Target, intraflagellar transport protein 122 homolog: MQEIYAIRWSPTGPGTNNPNQQLILASASFDSTVKLWDVELGKLLYSLNGHKDPVYSVAFSPNGEYLASGSLDKSMHIWSLKDGKIVKTYTGNGGIFEVCWNKEGDKLAACFANNTLCVLDFRM

Starting antibody Fv, numbered sequentially along each chain: VH: QVQLVQSGAEVKKPGASVKVSCKASGYTSGIQLVNWMRQAPGQGLEWMGWILIQKGETTYADKFQGRVTFTLDTSISTAYMELSRLRSDDTAVYYCARLQIDLPSVTTTRIWGQGTLVTVSS VL: DVVMTQSPLSLPVTLGQPASISCRSSQSLVYIDGDSILHWYLQKPGQSPQLLIYEASNRASGVPDRFSGSGSGTDFTLKISRVEAEDVGVYYCMQILHRPYTFGQGTKLEIK

All structures and binding outcomes here are computational predictions, and none comes from an assay.

## Design 1

Light-chain E55->S + R99->Y replaces residues that form salt bridges with target K43 and E40, respectively. R99 also hydrogen-bonds to the target's Q21 backbone. Does this cost any binding against the reference, the best design so far and for now the starting antibody?

Prediction: Yes, much binding is lost. No reliable bound structure emerges. Losing charge pairing is a likely cause, though the two mutations are not separated here.

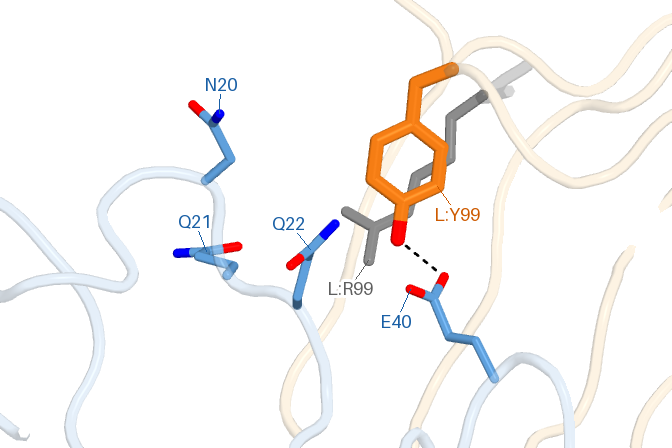
Light-chain R99->Y near target Q21 and E40, with the old side chain gray, the new one orange and target residues blue. Only one of the repeated predictions is pictured each time, with dashes for its possible hydrogen bonds; a bond that most other predictions lack is treated as absent in the text.

## Design 2

Heavy-chain L33->K changes a CDR-H1 leucine lying against target L23 and E40. Is the variant a stronger binder than the reference, or a weaker one?

Prediction: A far weaker one. Its placement on the target is uncertain. Despite the nearby acid, lysine probably fits poorly where a nonpolar side chain sat.

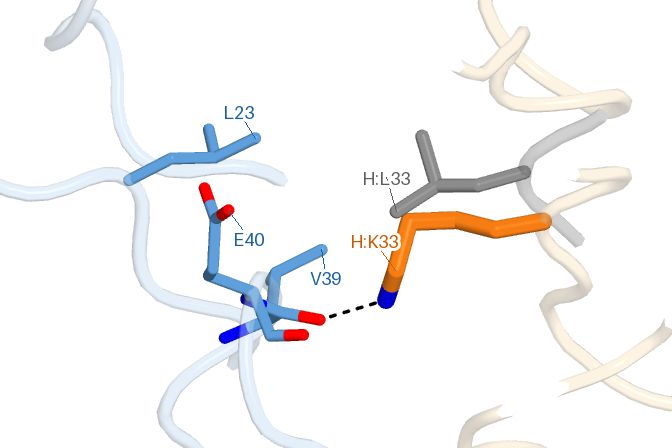
Heavy-chain L33->K with target L23, V39 and E40.

## Design 3

Light-chain R99->F alone replaces the CDR-L3 arginine that engages target E40 and Q21. Would it strengthen the grip?

Prediction: No, it weakens the grip greatly. No dependable complex results. An aromatic ring supplies neither positive charge nor a hydrogen-bond donor, which suggests that arginine's polar contacts matter.

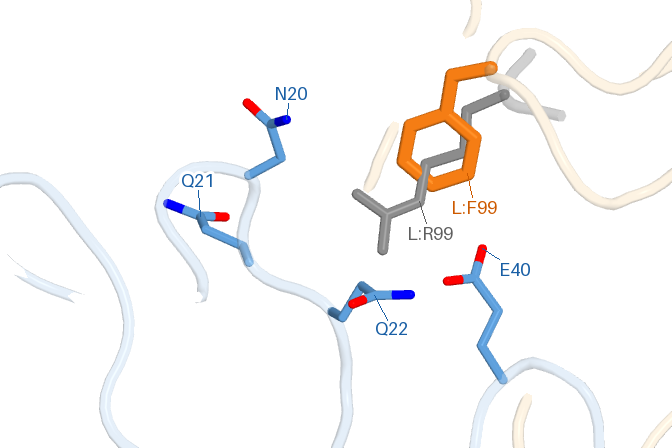
Light-chain R99->F with target N20, Q21, Q22 and E40.

## Design 4

Heavy-chain K55->L + I101->Y alters residues touching target W9 and G42, respectively. Does it cost any binding?

Prediction: Yes, binding is lost. Both new side chains keep those partners, while heavy-chain L33 leaves target L23. The contacts do not clearly explain the decline.

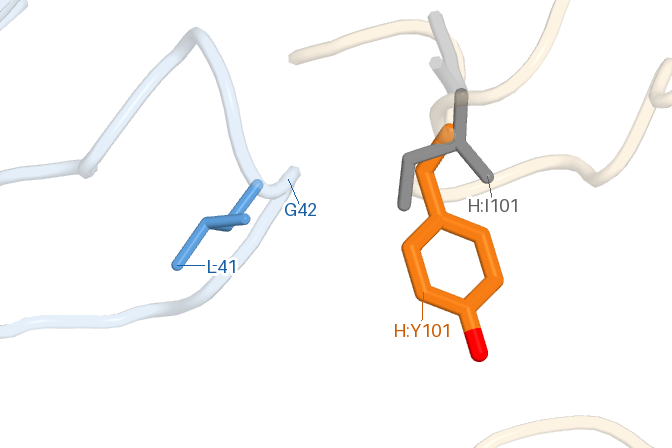
Heavy-chain I101->Y beside target L41 and G42.

## Design 5

Heavy-chain W50->H + I101->H comes with light-chain I32->V. W50 rests against target L23 and E40 and hydrogen-bonds to the latter, I101 meets target G42, and I32 grazes target L45. Is this binder stronger or weaker?

Prediction: Weaker. H50 keeps the hydrogen bond but loses the packing, while H101 and V32 keep their predecessors' contacts. The smaller ring at position 50 may be responsible, but it is not tested alone.

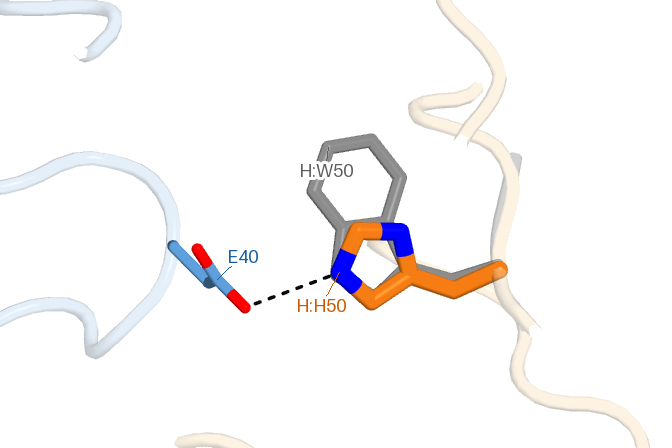
Heavy-chain W50->H near target E40, with the old binder laid onto the new pose.

## Design 6

Heavy-chain L52->I joins light-chain D35->W + R99->A. L52 touches target W9 and L23, while D35 and R99 pair with target K43 and E40. Would these mutations tighten the grip?

Prediction: No, they loosen it. I52 keeps only target L23, W35 finds no lasting partner, and A99 just brushes target E40. The missing salt bridges plausibly contribute.

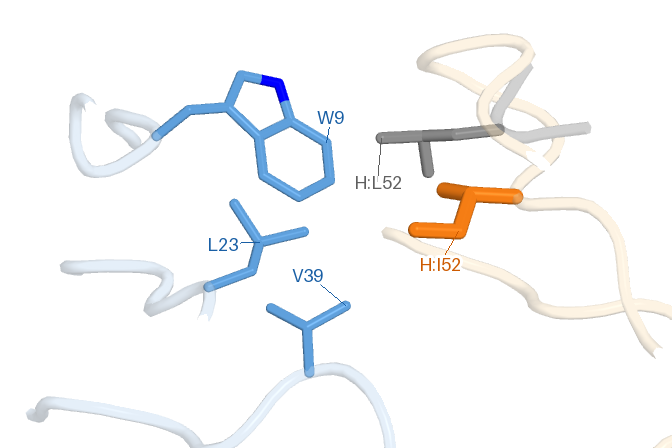
Heavy-chain L52->I with target W9, L23 and V39.

## Design 7

Heavy-chain L103->D + light-chain R99->Y replaces a CDR-H3 leucine nestled against target W37, V39 and G42, and the arginine paired with target E40. Is there a cost in binding?

Prediction: Yes, a large one. The antibody has no trustworthy placement. Aspartate probably suits this hydrophobic patch badly, although losing R99 could suffice.

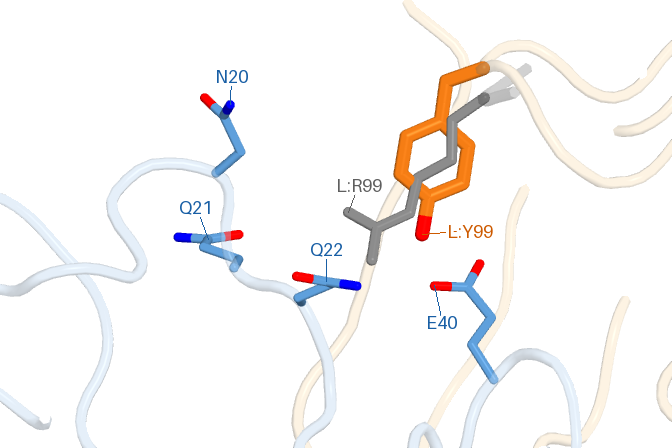
Light-chain R99->Y near target Q21 and E40, with the variant laid onto the earlier design's pose.

## Design 8

Heavy-chain K55->F + light-chain I96->Y changes residues contacting target W9 and L41, respectively. Which describes the variant better, stronger or weaker?

Prediction: Neither; it binds about equally. Both rings keep those partners, and Y96 hydrogen-bonds to the target's E40 backbone. Gains and losses elsewhere may cancel out. The reference stays.

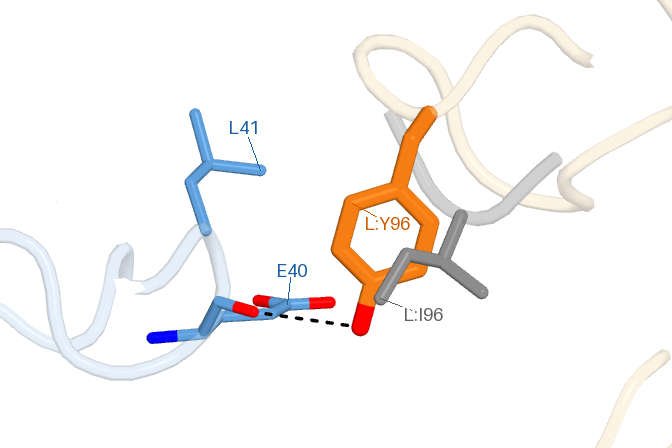
Light-chain I96->Y beside target E40 and L41.

## Design 9

Light-chain Y31->R replaces a CDR-L1 tyrosine that hydrogen-bonds to target D38 and lies across D38, L41, K43 and L45. Would it strengthen binding?

Prediction: No, binding weakens. Arginine keeps only target L41 and K43, and brings its positive charge close to that lysine. Repulsion and the lost contacts probably both count.

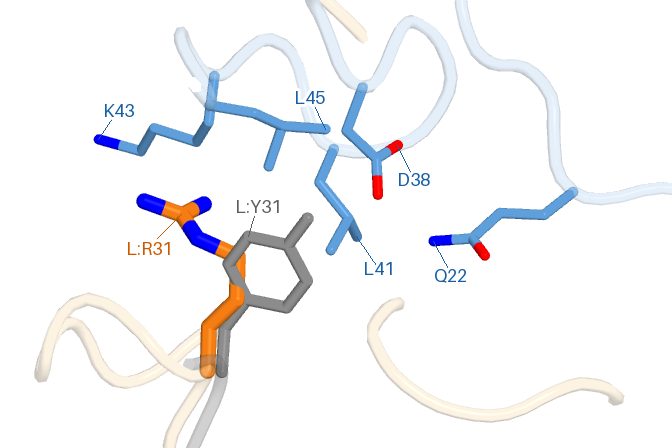
Light-chain Y31->R with target D38, L41, K43 and L45.

## Design 10

Light-chain Y31->E + I32->Y + L97->M changes the same tyrosine and two residues that skim target L45 and L41, respectively. Does it cost anything?

Prediction: No cost; binding roughly holds, and the reference stays. E31 forms a salt bridge with target K43 as light-chain D33 loses its own, and M97 meets target L41. Y32 hydrogen-bonds to target D38 and covers L41 and L45, apparently taking over the old tyrosine's role.

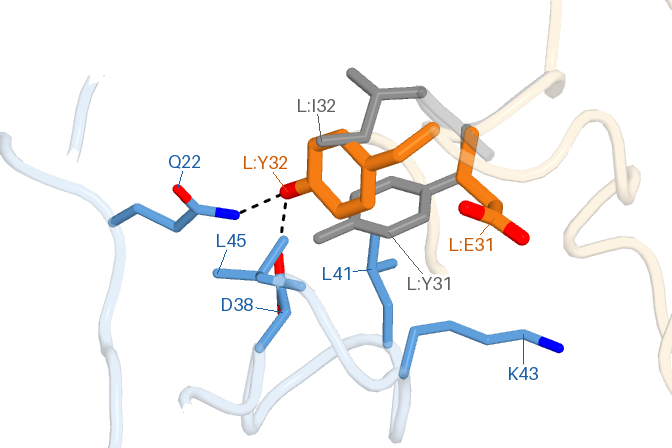
Light-chain Y31->E + I32->Y with target D38, L41, K43 and L45.

## Design 11

Heavy-chain Q54->G removes a CDR-H2 side chain with no consistent target contact. Is the result a stronger binder or a weaker one?

Prediction: Neither; it is about equivalent and is not kept. Glycine has no steady partner either, so this side chain seems dispensable here.

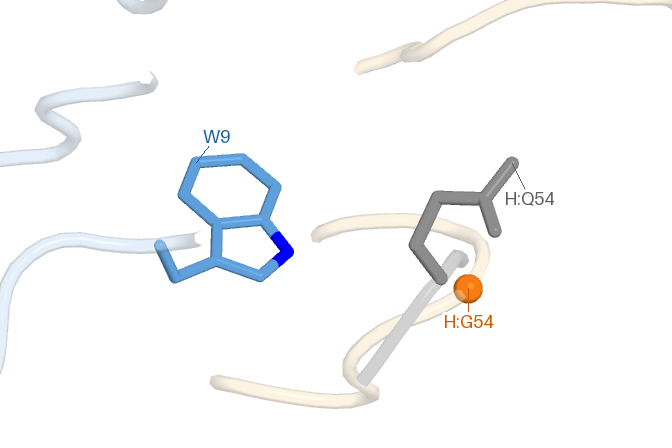
Heavy-chain Q54->G near target W9.

## Design 12

Heavy-chain L103->H accompanies light-chain I96->M + R99->V. L103 contacts target W37, V39 and G42, I96 touches target L41, and R99 engages target E40 and Q21. Would the combination improve the grip?

Prediction: No, it weakens the grip sharply. The complex is too uncertain to read contacts from. The result fits the other R99 replacements, leaving the effects of histidine and methionine unresolved.

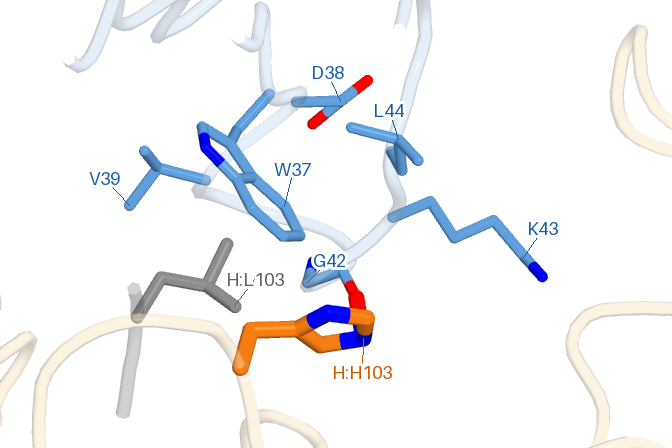
Heavy-chain L103->H with target W37, V39 and G42.

## Design 13

Heavy-chain T108->V changes a CDR-H3 threonine that has no stable contact with the target. Does it cost any binding?

Prediction: No, it gains binding and becomes the reference. Valine settles against target W37, which heavy-chain P104 no longer touches. Exchanging a hydroxyl for a methyl preserves size and likely gives the indole ring a better nonpolar partner.

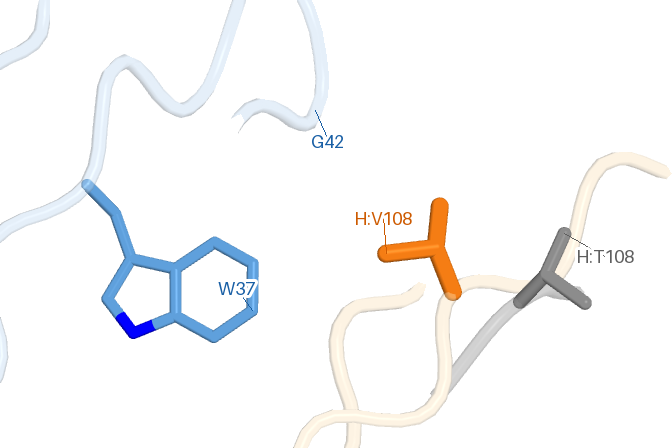
Heavy-chain T108->V near target W37 and G42, with the old binder laid onto the new pose.

## Design 14

Heavy-chain Q32->A + I53->V shortens residues in CDR-H1 and CDR-H2, neither in steady contact with the target. Is this stronger or weaker than the new reference?

Prediction: Stronger, and both mutations carry forward. Neither new residue engages the target consistently, so contacts do not explain the gain. An effect on loop shape is possible.

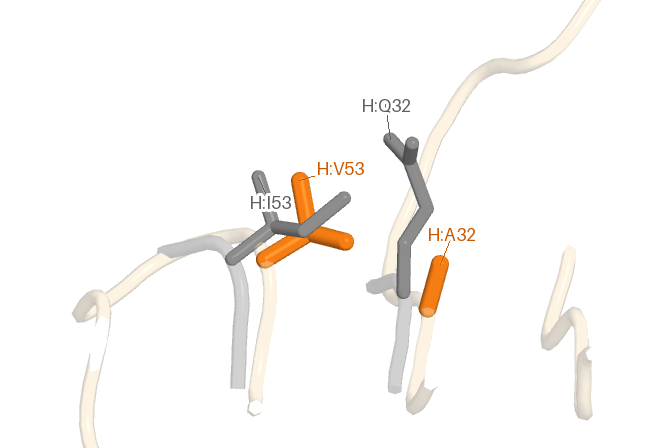
Heavy-chain Q32->A + I53->V, with no target residue close enough to draw.

## Design 15

Heavy-chain P104->A joins light-chain I37->V + I96->L. P104 touches target I4, I37 meets target L41 and K43, and I96 also contacts L41. Would these mutations strengthen the grip?

Prediction: Yes, binding strengthens, and this becomes the reference. A104 meets target Q2, V37 keeps target L41, and L96 only grazes it. Heavy-chain L103 now reaches target L25. Removing proline may let CDR-H3 settle better, but no single mutation can take the credit.

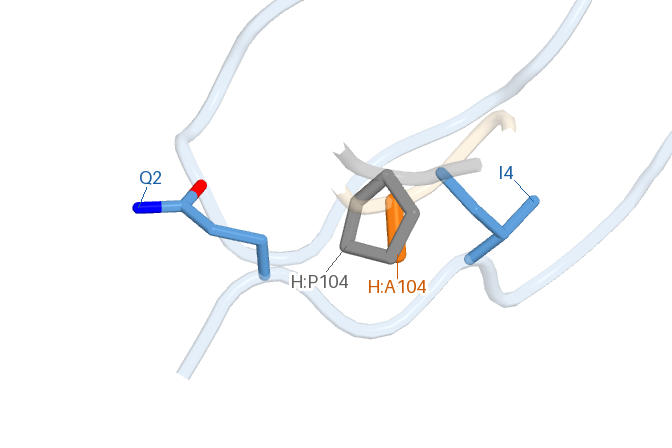
Heavy-chain P104->A with target Q2 and I4.

## Design 16

Heavy-chain L52->D puts an acid in place of the leucine against target W9 and L23. Does binding suffer?

Prediction: No, it roughly holds, and the reference is unchanged. Aspartate keeps target L23 and loses W9, suggesting that this position need not be hydrophobic.

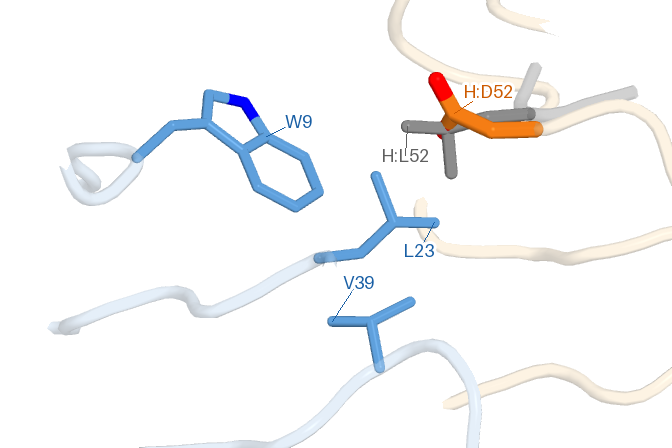
Heavy-chain L52->D with target W9, L23 and V39.

## What the target wants

Design 15 is the best overall, with a confidently modelled interface and far better predicted binding than the start. It carries heavy-chain Q32->A + I53->V + P104->A + T108->V and light-chain I37->V + I96->L.

Its sequence: VH: QVQLVQSGAEVKKPGASVKVSCKASGYTSGIALVNWMRQAPGQGLEWMGWILVQKGETTYADKFQGRVTFTLDTSISTAYMELSRLRSDDTAVYYCARLQIDLASVTVTRIWGQGTLVTVSS VL: DVVMTQSPLSLPVTLGQPASISCRSSQSLVYIDGDSVLHWYLQKPGQSPQLLIYEASNRASGVPDRFSGSGSGTDFTLKISRVEAEDVGVYYCMQLLHRPYTFGQGTKLEIK

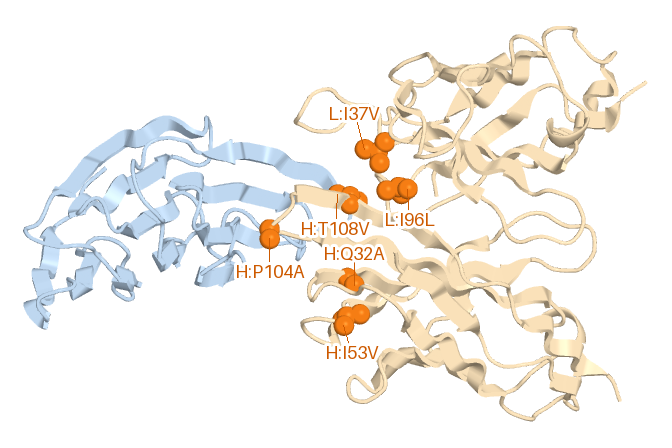
The final complex, with the target pale blue, the binder pale orange and side chains that differ from the start as orange spheres.

The predictions favor nonpolar CDR-H3 side chains around target W37: heavy-chain I101, L103, V106 and V108, with the clearest evidence for V108. Around target E40 they favor a salt bridge from light-chain R99, hydrogen-bonding aromatics at heavy-chain W50 and light-chain Y101, and leucine at heavy-chain 33. Target K43 is met by the acidic light-chain D33, D35 and E55, while a tyrosine at light-chain 31, or possibly 32, covers target D38, L41 and L45. Smaller residues at heavy-chain 32, 53 and 104 and light-chain 37 are favored in the combinations tried.

The predictions argue against positive charge at heavy-chain 33 or light-chain 31, and most consistently against replacing light-chain R99, since every design lacking it is expected to bind more weakly.